# Mutational analysis of a nanobody designed against a NuiA-like protein

The target was the sugar-non-specific nuclease inhibitor NuiA-like protein from Adhaeribacter, possibly a single domain of it. The site comprised an acidic loop with its flanking strands and a neighbouring helix–loop–helix segment. Structures and binding effects were all evaluated by computation, and none was measured.

Target sequence: MAEVNAPAVDIFMKNLQERCEGLFYLSESEYPLEPIILEVSDTAAVTNADVLKLAGQPEDAPVEVVDLPYFLRNQTADVPDPDEFIQTMVQRFRDLQAFLLAQLQEVKVYRIGRREIQVYALGKLNQSQLAGFKTTSVET

Starting nanobody (VHH) sequence: EVQLVESGGGLVQAGGSLRLSCAASGSISGIAIMGWYRQAPGKQRVVVASIFRRGRTRYSNSVKGRFTISRDNAKNTVYLQMNSLKPEDTAVYYCWLLTVLANGYWGQGTQVTVSS

In silico complex, binder last:
Amino acid sequence: MAEVNAPAVDIFMKNLQERCEGLFYLSESEYPLEPIILEVSDTAAVTNADVLKLAGQPEDAPVEVVDLPYFLRNQTADVPDPDEFIQTMVQRFRDLQAFLLAQLQEVKVYRIGRREIQVYALGKLNQSQLAGFKTTSVET
Amino acid sequence: EVQLVESGGGLVQAGGSLRLSCAASGSISGIAIMGWYRQAPGKQRVVVASIFRRGRTRYSNSVKGRFTISRDNAKNTVYLQMNSLKPEDTAVYYCWLLTVLANGYWGQGTQVTVSS
Repeated sequence: MAEVNAPAVDIFMKNLQERCEGLFYLSESEYPLEPIILEVSDTAAVTNADVLKLAGQPEDAPVEVVDLPYFLRNQTADVPDPDEFIQTMVQRFRDLQAFLLAQLQEVKVYRIGRREIQVYALGKLNQSQLAGFKTTSVET
Repeated sequence: EVQLVESGGGLVQAGGSLRLSCAASGSISGIAIMGWYRQAPGKQRVVVASIFRRGRTRYSNSVKGRFTISRDNAKNTVYLQMNSLKPEDTAVYYCWLLTVLANGYWGQGTQVTVSS
């Protein structure tokens, strides 16, 4: 397979950056969404252990894997009588979710650790790169 | 179910100050955003200010520099310090919150009347 087009990757990452800018994942805290891209030898062979290593997380850290719509279910839900800020926040999460599901394959959300859960939402951008965002979810 | 109890409203002369309080109680799964809305007679309910759990704030343009929102996470309480009050600030002020489960809850409101 031909190598991934660098301008296409740059365009994707610029778009992702703009979509994440100013968004915070609301849990028992609020952490920003930070766009990420990870280099792998073959995205078809990635394991949870590979993700832990690439994310700089302990090899034995507990990992829960969920799909993106489930992870973002409370960010994308309807809010009754929302003001403009709340409605924009919800719509931006809906647009980000749609963008990632359309542009990436096999998007998975890796929830790593307990209480202060390190979150990596990643999908296959091409044969050698995973992309998406990271954030933190505080759950006590 | 979550219940919100507002206090601190009343009658004040223009230029004066009031401090509103709102305490949330009940089965709360985590409060992401707390805020204040107001509704003047015959008008729509509009946002005044809101505050995130870590203290990030937002204000409507009409109150910036005069009102200050704060919250006490240990007490699940939000406050609105209203300074330099004007007759156009006259309204029923409603406490509001959004949980981490995207549930929204409203208080019953407290009247603020600013005389000229």

Residues are numbered sequentially along each chain, not by an antibody scheme. All mutations were in the binder, and each variant was built on and compared with the running best, initially the starting design.

## R54Y

In this binder, R54Y sharply reduced predicted binding. Arg54 in CDR2 had hydrogen-bonded to target Glu30 and packed against Glu30 and Tyr31, whereas the variant could not be placed reliably. A flexible cation probably suited this acidic loop better than a rigid ring.

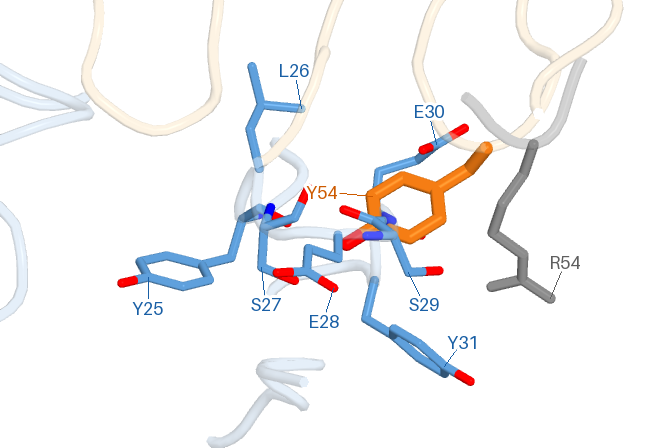
R54Y overlaid on the earlier pose near target Ser29, Glu30 and Tyr31, with the old side chain gray, the new one orange and target residues blue. Dashes in these pictures mark polar contacts in a single prediction; a bond that most other predictions lack is treated as absent in the text.

## R53S

Our calculations indicated that R53S favored complex formation. Arg53 in CDR2 had lain against target Glu28 and hydrogen-bonded to its backbone. Serine bonded instead to the Ser29 backbone and to Glu30, while binder Arg54 gained a hydrogen bond to Tyr31 and binder Arg58 a salt bridge with Asp83. The smaller side chain may have let CDR2 seat better. This variant became the running best.

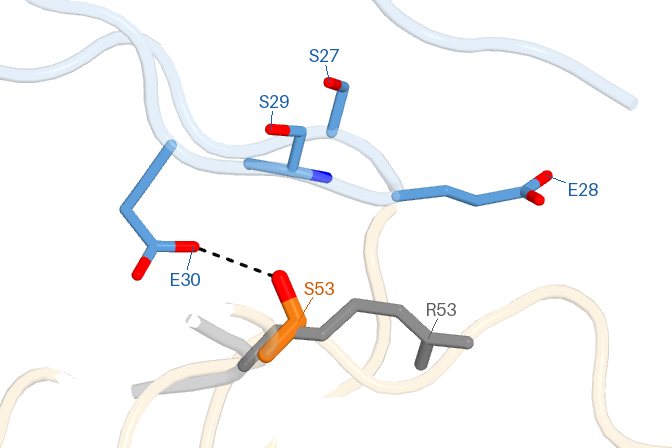
R53S beside target Glu28, Ser29 and Glu30.

## F52I, R56A, V100L and A102V

With F52I, R56A, V100L and A102V, the target was predicted to be held far more weakly. In CDR2, Phe52 had contacted target Leu26, Glu30 and Phe85, and Arg56 had contacted Phe24. In CDR3, Val100 had met Ser27, Glu28 and Asn74, and Ala102 had met Asn74. No dependable complex emerged, and no single mutation could be blamed.

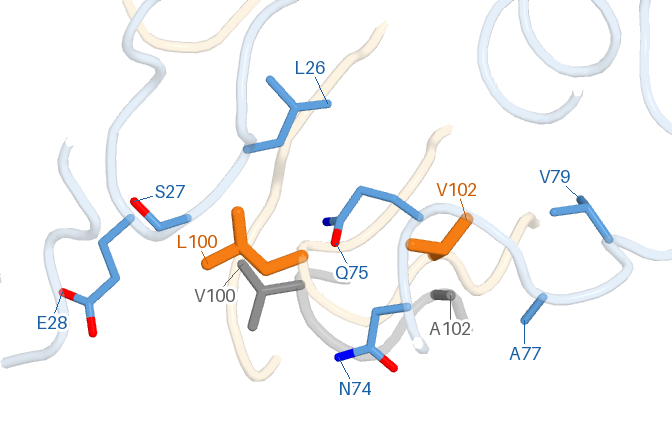
A102V and V100L near target Ser27, Glu28 and Asn74.

## A32I

For this binder, A32I strongly hindered modelled binding. Ala32 in CDR1 had only grazed target Leu26 and Ser27, while isoleucine packed against both and reached Asn74. The binder also shifted: its Ile33 left Leu26, framework Tyr37 exchanged Asp83 for Pro80, and the Val47 backbone bonded to Asp81. Better local packing apparently did not offset the rearrangement in this background.

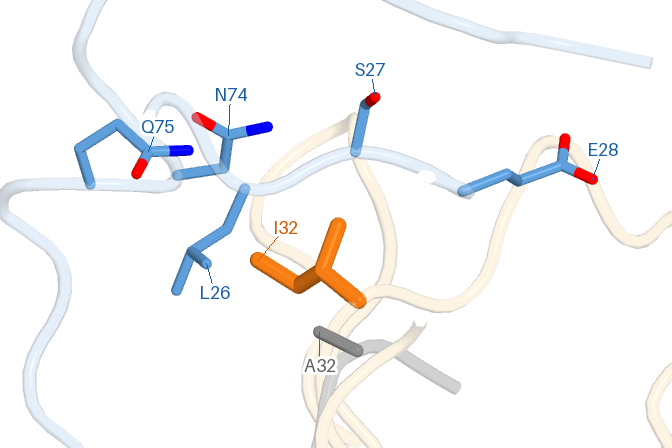
A32I beside target Leu26, Ser27 and Asn74.

## R54K, R56D, L98F and A102Q

When R54K, R56D, L98F and A102Q were introduced, predicted affinity fell steeply. The original residues had contacted target Ser29–Tyr31, Phe24, Val79 and Asn74, respectively, and the variant had no convincing bound arrangement. An aspartate near the acidic loop and added bulk in CDR3 were plausible liabilities, but neither was tested alone.

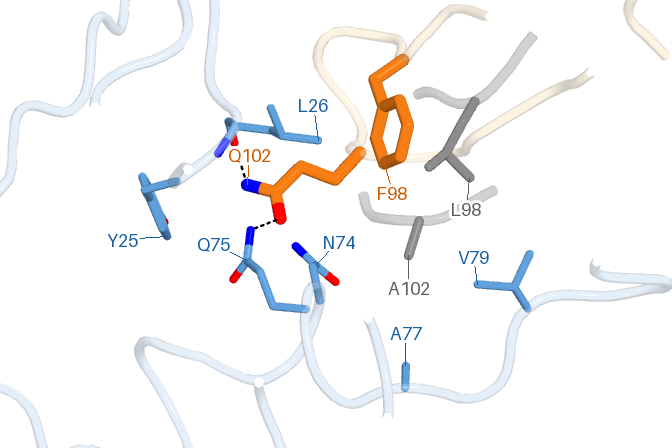
A102Q and L98F near target Asn74, Ala77 and Val79.

## A32T, F52M, V100A and L101A

The combination of A32T, F52M, V100A and L101A impaired computed binding. Binder Thr32 packed against target Leu26 and Ser27, and Met52 retained the partners of Phe52. Ala100 kept the backbone bond to Asn74 but lost Glu28, and position 101 remained peripheral. Binder Ser53 and Arg54 lost hydrogen bonds to Ser29 and Tyr31, although Arg54 gained one to the Glu30 backbone. The cost could not be assigned to one mutation.

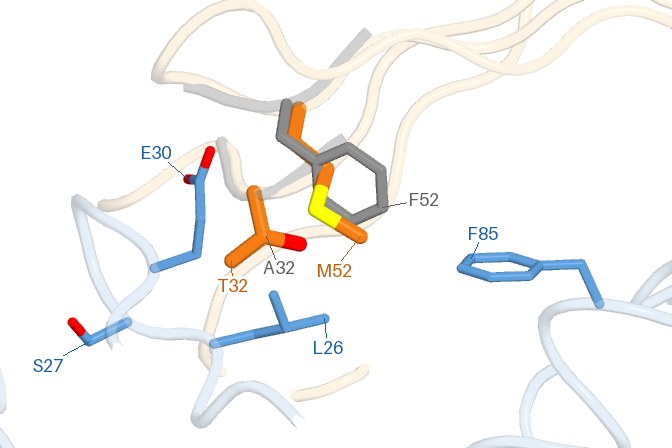
F52M and A32T near target Leu26, Ser27, Glu30 and Phe85.

## R56P

In this binder, R56P greatly reduced predicted binding. Arg56 had rested on target Phe24, and the proline variant could not be docked with confidence. Proline restricts the backbone and lacks an amide hydrogen, so it may have distorted CDR2.

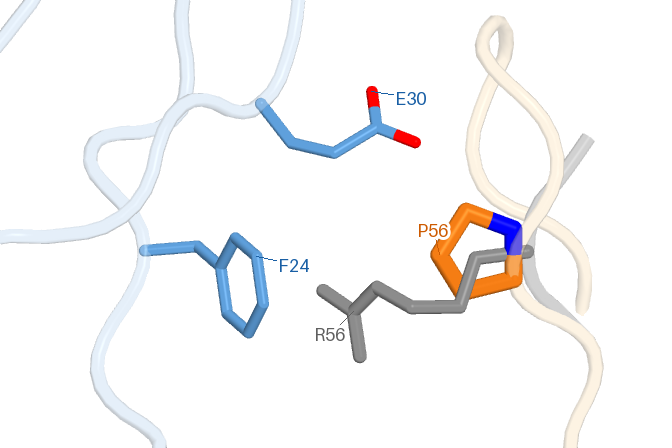
R56P overlaid on the earlier pose near target Phe24 and Glu30.

## A32I, S50Y, F52L and T57A

Our calculations indicated that A32I, S50Y, F52L and T57A together favored complex formation. Binder Ile32 again reached target Leu26, Ser27 and Asn74, with the same changes at Ile33, Tyr37 and Val47 as before. This time Tyr50, replacing a CDR2 serine with no stable contact, hydrogen-bonded to Asp83 and packed against it and Ile86. Leu52 kept the partners of Phe52, and position 57 stayed out of contact.

Because A32I alone had been harmful, the accompanying mutations evidently mattered. Tyr50 may have compensated for the release of Asp83 by Tyr37, although this was not isolated. All four were carried forward in the new running best.

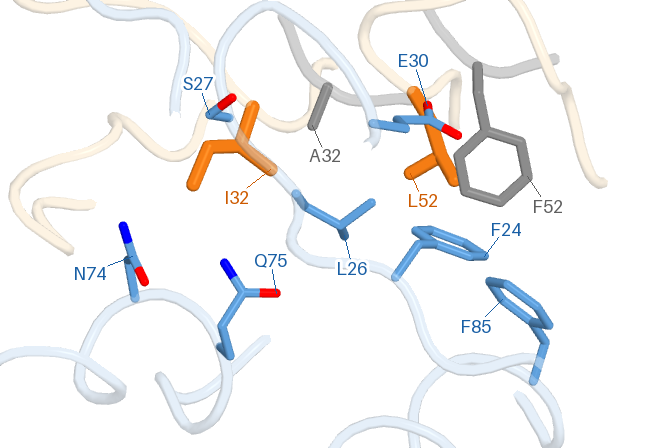
F52L and A32I near target Leu26, Ser27, Glu30, Asn74 and Phe85.

## L52Q

With L52Q, the target was expected to be held much more weakly. Leu52 had packed against target Leu26, Glu30 and Phe85, and glutamine yielded no reliable complex. A polar amide was probably ill-suited to the space between two hydrophobic target side chains.

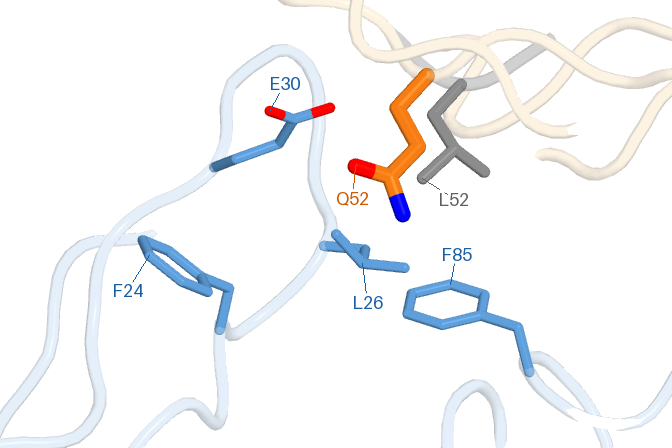
L52Q near target Leu26, Glu30 and Phe85.

## S53G

For this binder, S53G hindered predicted binding. In the shifted pose, Ser53 had bonded to the backbone of target Ser27 and Ser29 and packed against Glu28, while glycine only brushed this loop. Binder Leu52 and Arg54 each lost a contact with Glu30, and Val100 left Ser27, although Ile33 regained Leu26. Reduced packing and greater flexibility may have loosened CDR2.

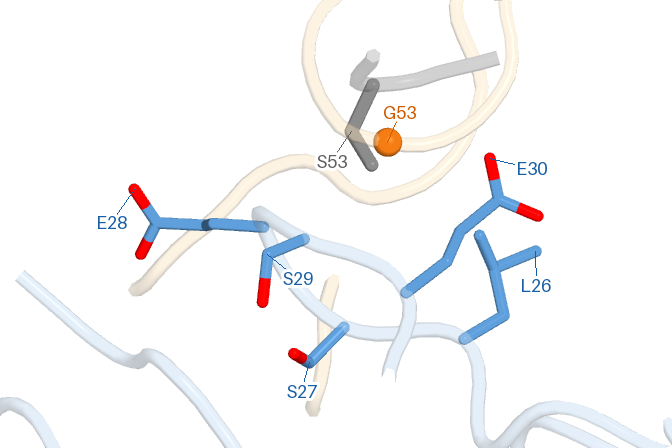
S53G beside target Ser27, Glu28 and Ser29.

## I33L, L52E, S53L and A102S

When I33L, L52E, S53L and A102S were introduced, computed affinity dropped sharply, and no credible binding mode remained. Ile33 in CDR1 had made only marginal contact with target Val79 and Ile86, while Ala102 had packed against Arg73 and Asn74. Glu52 would put a charge near Leu26, Phe85 and the like-charged Glu30, and Leu53 might crowd the loop, but the effects were not separated.

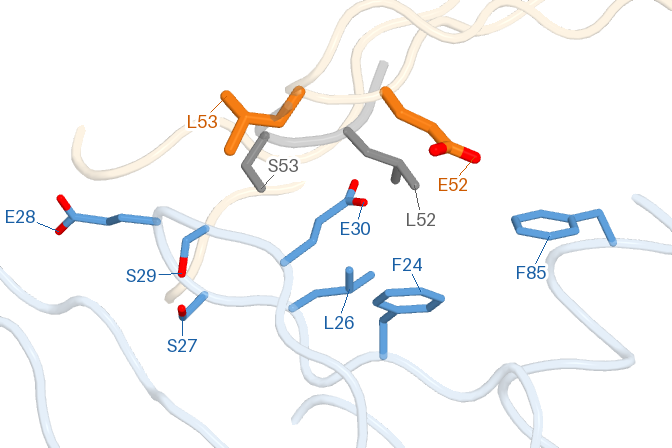
S53L and L52E near target Leu26, Glu28, Glu30 and Phe85.

## Y50E

Y50E severely impaired modelled binding. Tyr50 had offered a hydrogen bond to target Asp83 and a ring to Ile86, and the variant had no well-defined position on the target. Glutamate would supply neither feature and probably repelled Asp83.

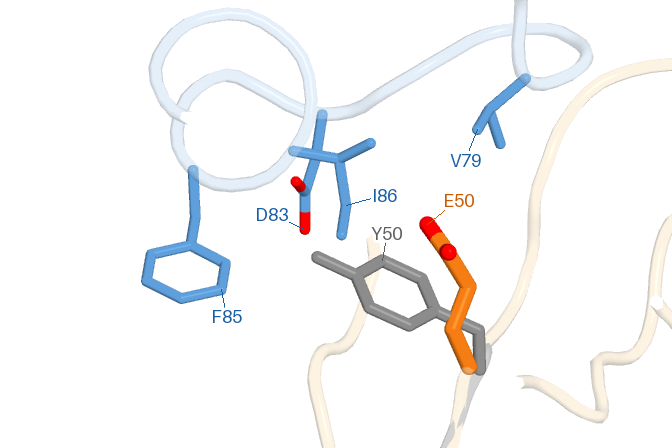
Y50E near target Asp83 and Ile86.

## L101E

In this binder, L101E boosted predicted binding. Leu101 in CDR3 had scarcely reached target Arg73, whereas Glu101 hydrogen-bonded to it through its own backbone. No salt bridge was seen, but longer-range attraction to the arginine may have helped. This variant became the running best.

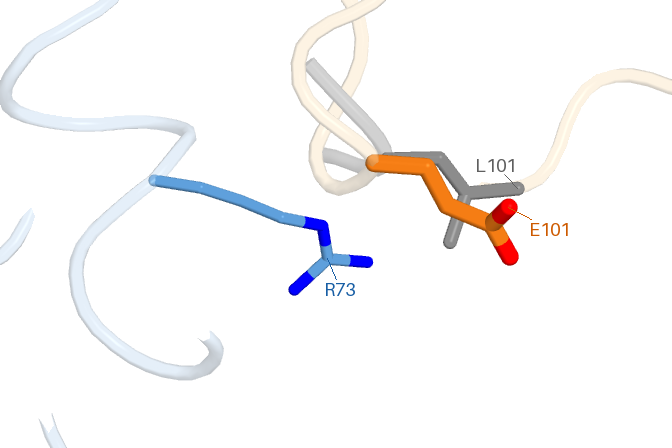
L101E beside target Arg73.

## S53A

Our calculations indicated that S53A was essentially neutral toward complex formation. Alanine lost the hydrogen bonds to the target Ser27 and Ser29 backbone but still packed against Glu28. Together with the arginine and glycine results, this suggested that a small side chain mattered more than the hydroxyl. Ser53 was retained.

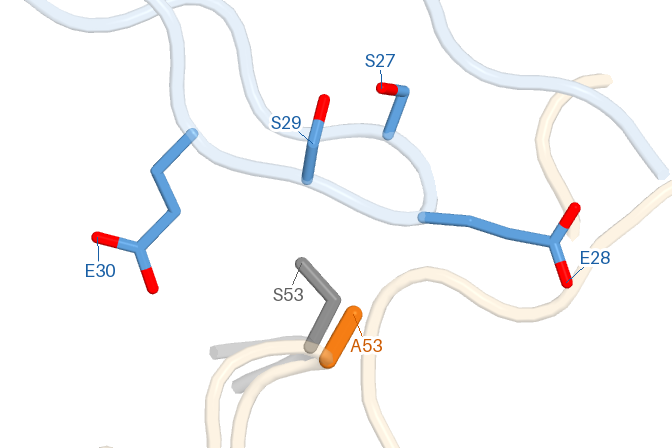
S53A beside target Ser27, Glu28 and Ser29.

## V100T

With V100T, the target was predicted to be held about equally tightly. Threonine lost the contact with target Glu139 but preserved packing against Ser27 and the backbone bond to Asn74. Its valine-like shape probably sufficed on this polar surface. Val100 was retained.

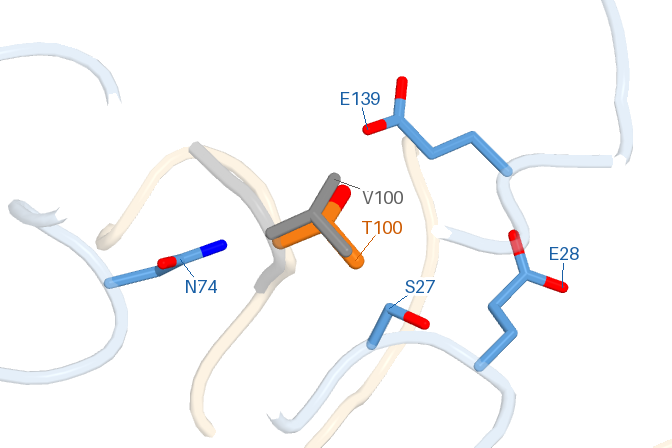
V100T near target Ser27, Asn74 and Glu139.

## R56A

For this binder, R56A was roughly neutral for computed binding. Arg56 had by then formed a salt bridge with target Glu30, and alanine made no lasting contact. The bridge apparently contributed little, consistent with a backbone explanation for the earlier proline result, albeit in a different background. Arg56 was retained.

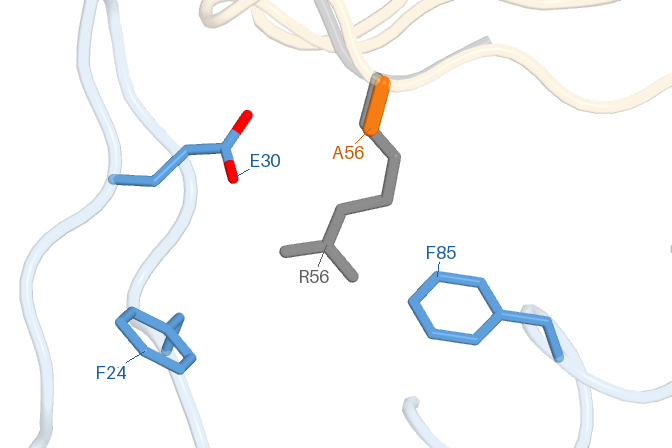
R56A near target Phe24, Glu30 and Phe85.

## L98A

When L98A was introduced, predicted affinity fell. Leu98 in CDR3 had packed against target Ala77, which alanine no longer reached. Binder Leu52 also lost Leu26, and Ala102 lost Arg73 and Asn74. New contacts from binder Gly30, Arg56 and Thr99 did not compensate, suggesting that the leucine helped position the surrounding interface.

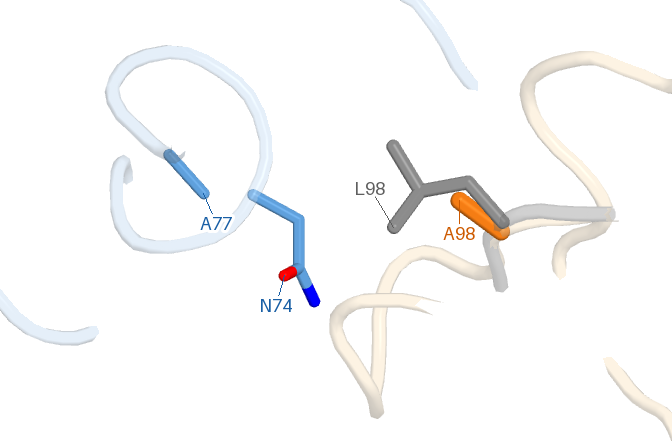
L98A near target Asn74 and Ala77.

## I32N

I32N greatly impaired predicted binding. Asparagine still contacted target Leu26 and Asn74 and added a hydrogen bond to the latter, but it lost Ser27, and binder Leu52 separated from Leu26. The new bond probably could not replace nonpolar packing around Leu26.

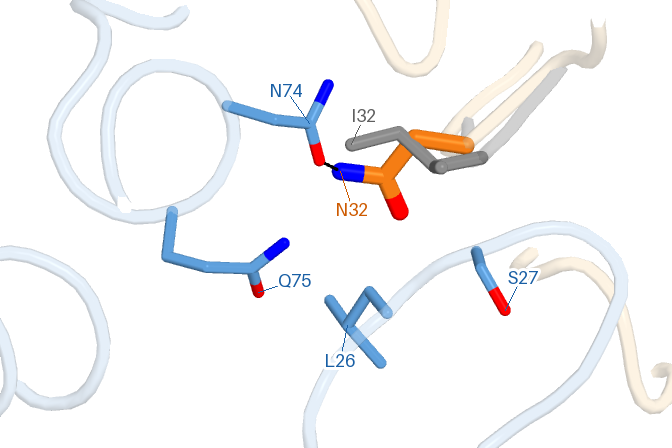
I32N beside target Leu26, Ser27 and Asn74.

## Final design and requirements of the site

The best design overall carried A32I, S50Y, F52L, R53S, T57A and L101E. It was predicted to bind far better than the starting nanobody, and its interface was modelled with confidence.

Final sequence: EVQLVESGGGLVQAGGSLRLSCAASGSISGIIIMGWYRQAPGKQRVVVAYILSRGRARYSNSVKGRFTISRDNAKNTVYLQMNSLKPEDTAVYYCWLLTVEANGYWGQGTQVTVSS

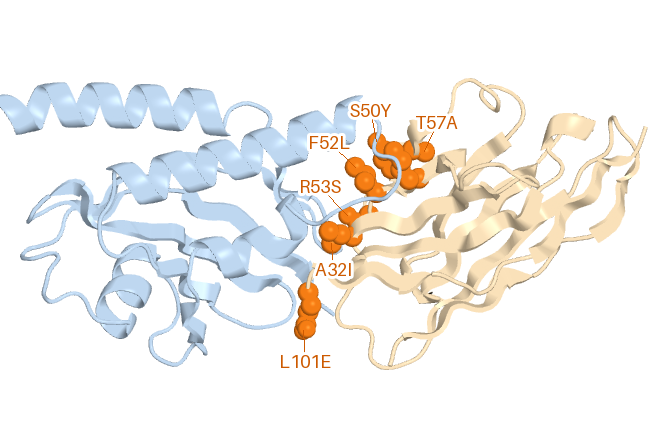
The final complex, with the target pale blue, the binder pale orange and side chains that differ from the start as orange spheres.

The predictions favored hydrophobic side chains at binder positions 32 and 52, around target Leu26, although Ile32 was beneficial only as part of the set with Tyr50, Leu52 and Ala57. They also favored tyrosine at 50 against target Asp83 and Ile86, and leucine at 98 against Ala77. Along the acidic loop, they preferred serine or alanine at binder position 53 and arginine over tyrosine at 54. Glutamate suited position 101, facing target Arg73, while position 100 accepted valine or threonine and position 56 arginine or alanine. Binder Tyr37, Val47, Arg58, Trp96 and Trp106 completed the interface along target Val79–Phe85 but were never varied.

The predictions argued against polar amides at binder positions 32 and 52, an acid at 50, glycine or arginine at 53, proline at 56 and truncation at 98. Overall, they favored preserving nonpolar packing and CDR2 shape over adding an individual hydrogen bond or salt bridge.